User: The target is a putative PDDEXK endonuclease from Burkholderiaceae, a member of a superfamily best known for cutting DNA. The sequence may be only one domain of it, and the binder is a 63-residue minibinder.
Target: MGMKSRTKGKVGEREIASIICDLTGWNVRRKVRQLDGESDLEGVPGWCVEVKRHATATRGDISAWWGQAVTQAIAEKAAPVLFYRKNRDEWRAVWALPELGAHGYAWTVEGCIELWAFVARESVVSKEAA
Starting design: SELEIYLALLERRLEKLEAKYKKVAEELRAGTVDRDEAITDLRLIKELINIVKDMIKAVKAQM

Structure prediction before any mutation:
């Protein structure tokens, strides 16, 4: 009858890749990997992306997912961003201002994907111009 | 000292955001940019300004 949560995860990754591509013009796609799911997307310059699509998202869930995003980002030497969506809600982005570093959930910014994309586009332009 | 560093970084970010807002607003008034894109940019910049201002308040409250 309905889709299961595993299928929602793959659909969520495709949705986010499409949205980022529309907002930035970058060639964003799911990583073709052996299911480990670390850093879910490629083609996002300077960012390590974590995507969570679940029926529910408590504050504790989001905090834990942020910690996962940070761990992955450290390993990839990139800035973490977490995109999450719960049922009957819109996508949210969680990230840290680059100046402050990516530490705890308390110092994160959260908003719509457009807001994150604005920051992300400016970061790339500044680095390329240097 | 760590809070002082954070505050300085946030205040610098705020200055840059406010300067960006003024620039985009002038471009909109002058008609030198796409109107819908400029309006969207102004909304997003204002949202970031408000977020950074709130973070500055939070840092100052801990000092």
């Amino acid at each position: 009858m309905g889709m299961k949560s595993r299928t929602k995860g793959k659909v969520g990754e495709r949705e986010i890749a499409s949205i980022i591509c529309d907002l930035t013009g970058w060639n964003v796609r799911r990583k073709v990997r052996q299911l480990d799911g670390e850093s879910d997307l490629e083609g996002v310059p300077g960012w390590c992306v974590e995507v969570k699509r679940h029926a529910t998202a408590t504050r504790g869930d989001i905090s834990a997912w942020w910690g996962q995003a940070v761990t992955q980002a450290i390993a990839e030497k990139a800035a973490p961003v977490l995109f999450y969506r719960k049922n009957r809600d819109e996508w949210r982005a969680v990230w840290a201002l680059p100046e402050l570093g990516a530490h705890g959930y308390a110092w994160t910014v959260e908003g719509c994907i457009e807001l994150w994309a604005f920051v992300a586009r400016e970061s790339v332009v500044s680095k390329e111009a240097a | 000292s760590e809070l002082e560093i954070y505050l300085a970084l946030l205040e610098r970010r705020l200055e840059k955001l406010e300067a960006k807002y003024k620039k985009v607003a002038e471009e909109l008034r002058a008609g030198t940019v796409d109107r819908d894109e400029a309006i969207t940019d102004l909304r997003l910049i204002k949202e970031l300004i408000n977020i950074v201002k709130d973070m500055i308040k939070a840092v100052k409250a801990q000092m």
What does the binding site look like?

Advisor: It is largely greasy, with acidic spots. The target offers W95, L97, L100, W107, V109, L115, F118 and V119, plus the acids E99, E114 and E122. Two binder helices cover it. On helix 1, Y6 and L9 meet L100, while R13 and K20 form salt bridges with E99 and E122. On helix 2, L44 and L48 lie against L115 and F118, I51 meets V109, and M55 and V59 reach W107. The complexes are models, and every effect on binding discussed here comes from a computed interface score, not from an experiment.

User: Start with L44Q. What does L44 do, and what does the mutation change?

Advisor: L44, on helix 2, rests against the target's E114, L115 and F118. The variant is predicted to impair binding, so the starting design remains the reference. Q44 keeps only F118, and the neighbouring R43 loses its salt bridge with E114. A likely reason is that a polar amide suits this greasy patch less well than leucine.

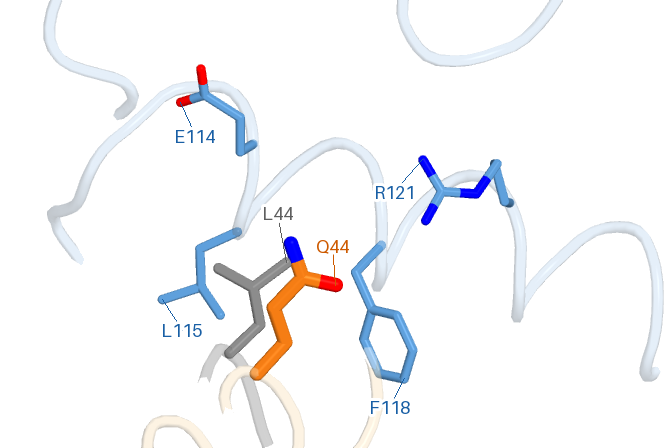
L44Q, with the old side chain in gray, the new one in orange and the target's E114, L115, F118 and R121 in blue. These views use one predicted model apiece and draw its polar contacts as dashes; the text goes by what most predictions agree on, which may be fewer bonds.

User: And R13G, on helix 1?

Advisor: R13 makes a salt bridge with the target's E99. Without it, predicted affinity falls, and the reference stays as it is. G13 has hardly any contact with E99, although the binder's L3 now reaches W107. The loss probably reflects the missing positive charge opposite an acid.

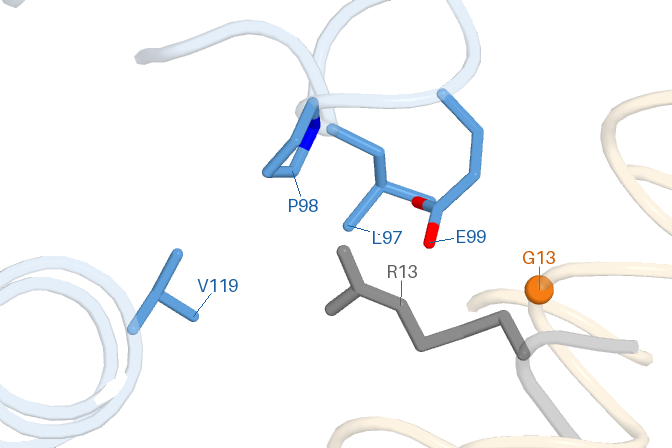
R13G beside the target's L97, P98, E99 and V119.

User: Now Y6M, also on helix 1.

Advisor: Y6 sits against the target's L100 and W107. Swapping it is computed to be highly favorable: predicted binding is far better, and the variant becomes the new reference. M6 stays on W107 and picks up H103 in place of L100. Nearby, K20 gains F118, L48 gains W95 and A58 gains W107, while R43 loses its salt bridge with E114 and M55 lets go of L97. Perhaps a flexible, unbranched side chain fits here more easily than a bulky ring, though the contacts alone don't account for so large a gain.

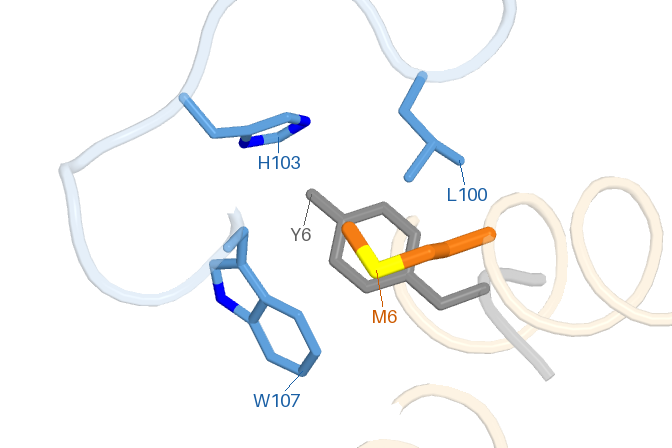
Y6M beside the target's L100, H103 and W107.

User: With M6 in place, what about L48R?

Advisor: L48 is in the middle of the helix 2 contact, touching the target's W95, L115, F118 and V119. Here predicted affinity drops sharply, and the M6 design remains the reference. The model can't place this variant reliably on the target, so no new contacts can be read from it. Putting a long, charged side chain among greasy residues is the probable problem.

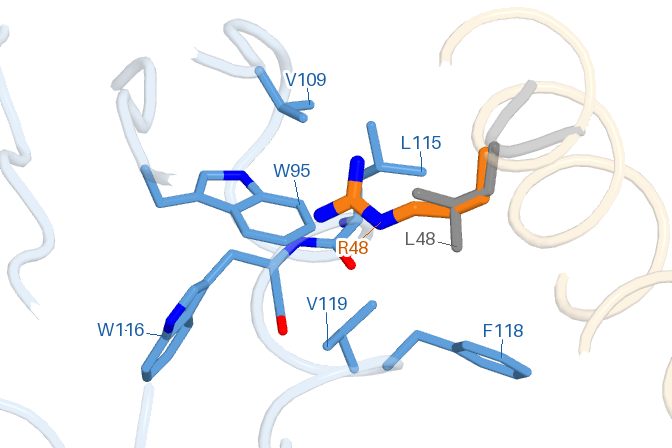
L48R laid onto the earlier design's pose, near the target's W95, V109, L115, W116, F118 and V119.

User: Next is a double variant, L9N with A58I.

Advisor: L9 covers the target's E99 and L100 from helix 1, and A58 touches W107 from helix 2. Together, the mutations are predicted to impair binding, and the reference is kept. N9 holds on to E99 but loses L100, whereas I58 still meets W107. Elsewhere, L10 gains E99, M55 gains L100 and W107, and L48 loses W95. Asparagine's poor match to greasy L100 may contribute, but the pair can't be separated.

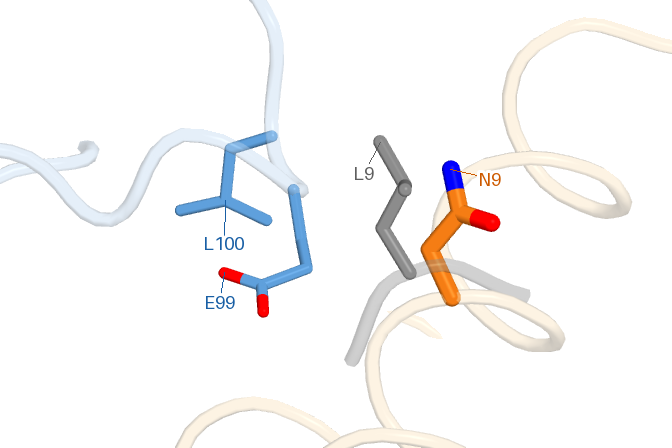
L9N beside the target's E99 and L100.

User: Another pair on helix 2: A58L with V59A.

Advisor: Both A58 and V59 lie against the target's W107, so this pair moves the bulk from one position to its neighbour. Predicted binding is improved, and the variant takes over as the reference. L58 and A59 both still touch W107, L3 and M55 join them there, and M55 also reaches T108; L48 gives up V119. More greasy surface around the tryptophan is a plausible reason, but the effect belongs to the pair, not to either mutation alone.

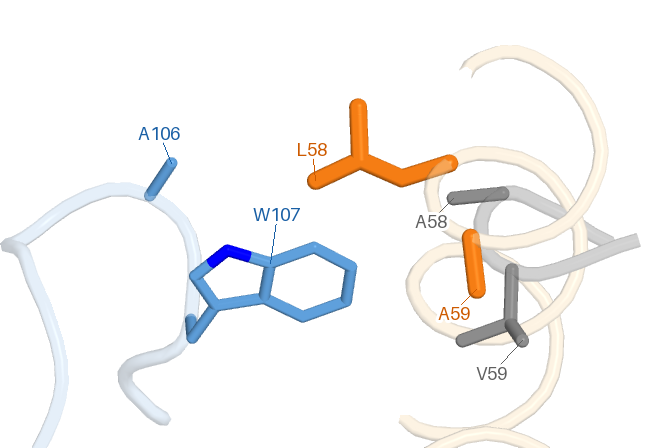
A58L and V59A beside the target's A106 and W107.

User: From that reference, what does I45T do?

Advisor: I45, on helix 2, packs against the target's F118. Predicted affinity is essentially unchanged by the mutation, so the reference stands. T45 has little contact with F118, but R43 regains its salt bridge with E114. That new charge pairing may offset the lost greasy contact.

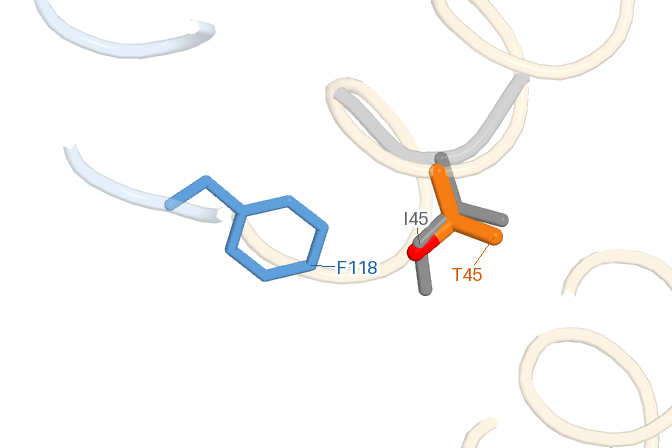
I45T beside the target's F118.

User: What if the new leucine turns polar, as L58Q?

Advisor: L58 touches the target's W107. This variant scores about level with the reference, which isn't replaced. Q58 keeps the W107 contact, probably because glutamine is long enough to lie against the ring despite its polar end.

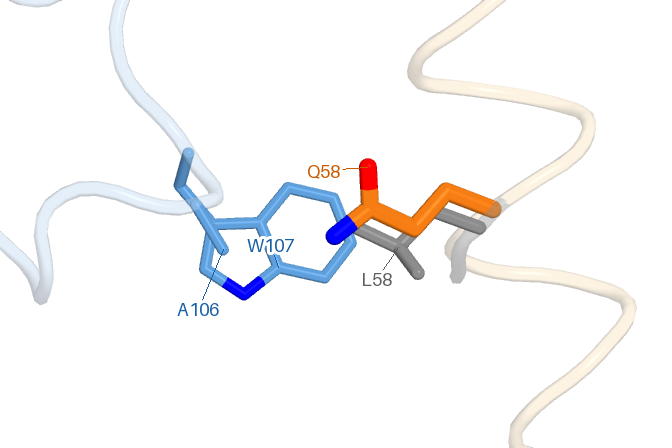
L58Q beside the target's A106 and W107.

User: E47I goes the other way, from charged to greasy.

Advisor: E47, on helix 2, rests against the target's L115. The mutation leaves predicted binding unchanged, and E47 stays in the reference. I47 meets the same L115, and L48 regains V119. Isoleucine should suit a leucine neighbour, but the extra greasiness seems to bring no net benefit.

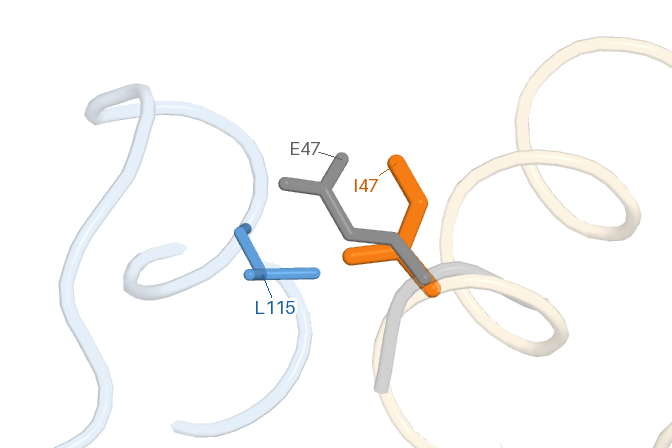
E47I beside the target's L115.

User: Then E2A together with L9I, both on helix 1.

Advisor: E2 hardly contacts the target's H103, while L9 covers E99 and L100. The pair makes no real difference to predicted affinity, and the reference carries on. A2 has no steady contact, and I9 keeps both of L9's. That fits a swap between two greasy side chains of equal size, alongside a change at a residue that does little.

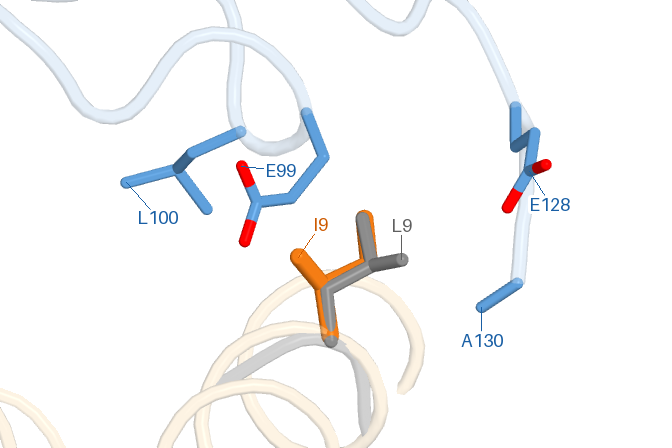
L9I beside the target's E99, L100, E128 and A130.

User: Back to position 58, with L58M.

Advisor: L58 sits on the target's W107. Predicted binding again comes out about the same, and the reference keeps its leucine. M58 holds W107 and adds A106, but M55 loses V109. One greasy contact gained for one lost would explain the flat result.

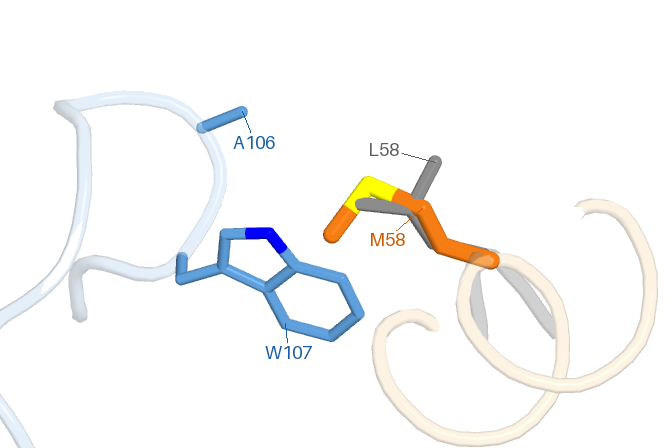
L58M beside the target's A106 and W107.

User: And a negative charge at position 45, I45D?

Advisor: I45 lies against the target's F118. The change is computed to be neither favorable nor unfavorable, so the reference is retained. D45 still touches F118. It seems this spot doesn't depend on a greasy side chain.

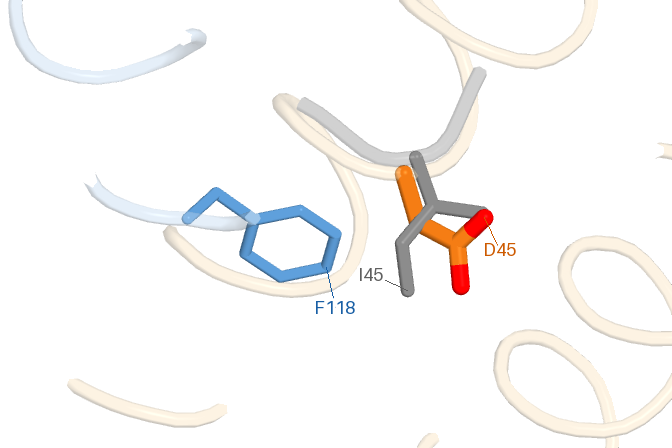
I45D beside the target's F118.

User: V52I adds a little bulk to helix 2. What does V52 touch?

Advisor: Very little: it only grazes the target's L97. Predicted affinity stays where it is, as does the reference. I52 does settle against L97, helped by its extra length, and L48 gains V109. But L48 also loses W95 and L115, which may cancel the benefit.

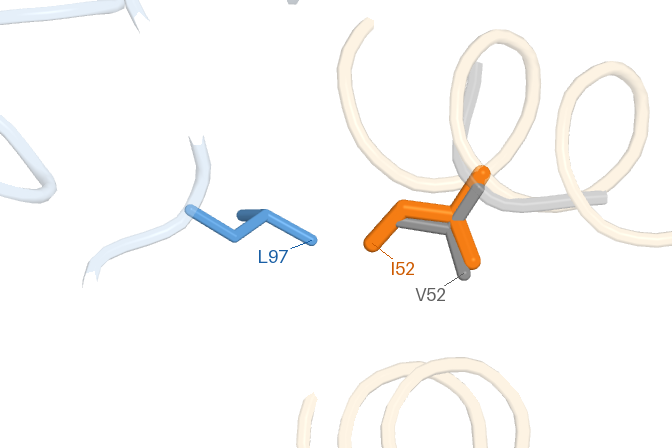
V52I beside the target's L97.

User: Now L44Q returns, this time with L58T.

Advisor: L44 meets the target's E114, L115 and F118, and L58 meets W107. The pair is predicted to impair binding severely, so neither mutation is carried forward. Q44 keeps L115 and F118 but loses E114, and T58 barely reaches W107. R13 and L48 do gain contacts, with E99 and V119. Both changes trade greasy surface for polarity, a likely handicap here. L44Q is also unfavorable alone in the starting design, but L58T has no solo test.

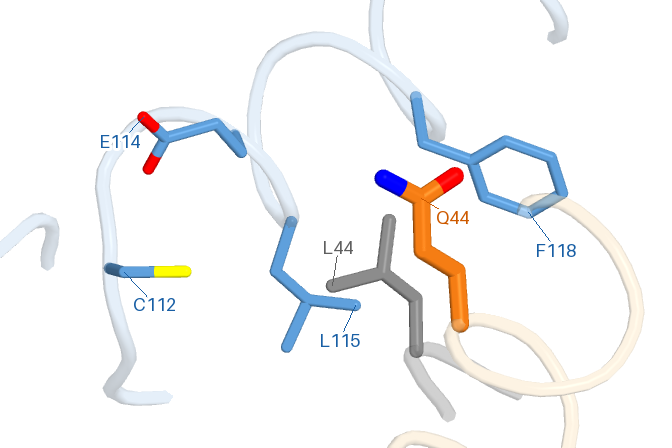
L44Q, from the pair with L58T, beside the target's C112, E114, L115 and F118.

User: Next, E2K with M55Y.

Advisor: E2 only brushes the target's H103, while M55, on helix 2, packs against W107, T108 and V109. Predicted affinity falls steeply, and the reference holds. K2 still just brushes H103. Y55 touches L97, W107 and V109, and its side chain hydrogen-bonds to the backbone of W107, T108 and V109. However, L3 loses W107, M6 loses H103 and R13 loses L97. The bulkier tyrosine may disturb its neighbours, though the two mutations aren't tested apart.

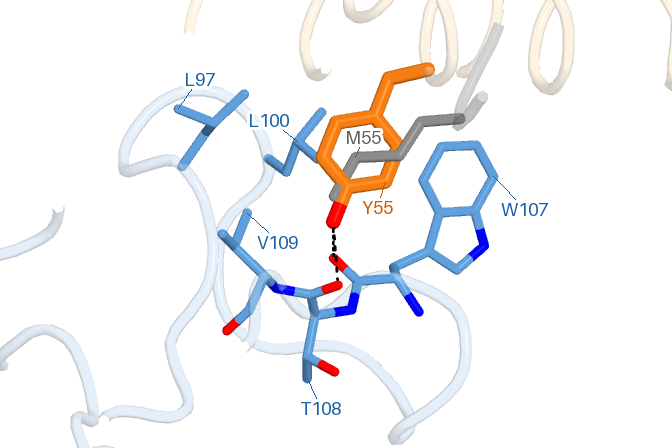
M55Y beside the target's L97, L100, W107, T108 and V109.

User: I51M looks like a milder swap, greasy for greasy.

Advisor: I51 packs against the target's V109 from helix 2. Even so, the mutation is computed to be strongly unfavorable, and I51 remains in the reference. M51 still touches V109, but L48 loses W95, and M55 loses T108 and V109. Methionine's different shape may upset the packing around it, though these contacts don't fully explain so large a drop.

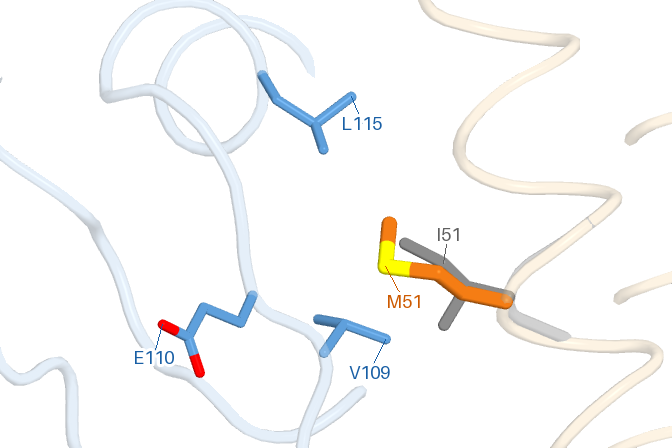
I51M beside the target's V109, E110 and L115.

User: What about I5R combined with I45T?

Advisor: I5, on helix 1, has no steady contact with the target, and I45 packs against F118. Predicted binding is unchanged, and so is the reference. R5 finds no steady contact either, T45 hardly touches F118, and R43 again pairs with E114. An arginine that meets nothing on the target would be expected to matter little.

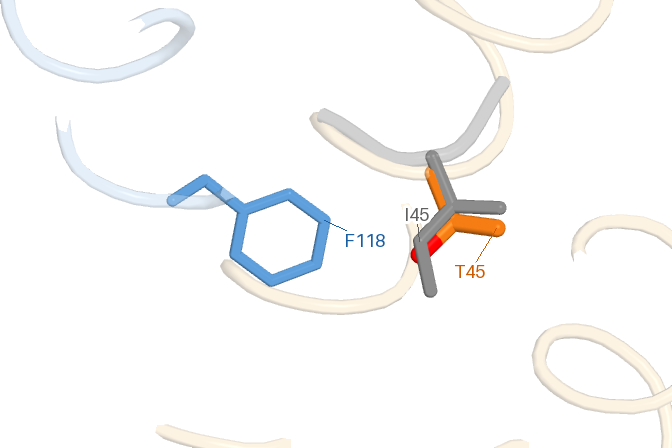
I45T, from the pair with I5R, beside the target's F118.

User: So which design is the overall best?

Advisor: The one carrying Y6M, A58L and V59A, which is predicted to bind far better than the starting design.
Final design: SELEIMLALLERRLEKLEAKYKKVAEELRAGTVDRDEAITDLRLIKELINIVKDMIKLAKAQM

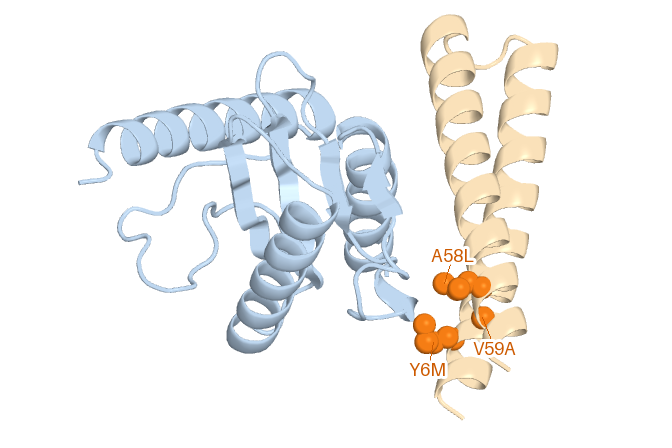
The whole final complex, with the target in pale blue, the binder in pale orange and the side chains that differ from the start as orange spheres.

User: What does this target want from a binder, then?

Advisor: The predictions favor a greasy core on helix 2. L48 should stay greasy, since arginine there is computed to be very damaging. L44 should too, as glutamine is unfavorable alone and in a pair. I51 is best left alone, because even methionine costs a lot. On helix 1, the predictions favor methionine over tyrosine at position 6, and an arginine at position 13 to pair with the target's E99. Position 9 accepts leucine or isoleucine, while asparagine is doubtful, having been tested only alongside A58I.

Around W107, leucine at 58 with alanine at 59 is favored as a pair. Glutamine or methionine also serves at 58, so reach seems to matter more than greasiness; threonine is suspect but not tested alone. Keeping M55 looks prudent, though tyrosine was tried only with E2K. Positions 45, 47 and 52 tolerate the changes tried, which makes them reasonable places to adjust other properties. Above all, avoid placing charge or polarity in the middle of the greasy patch.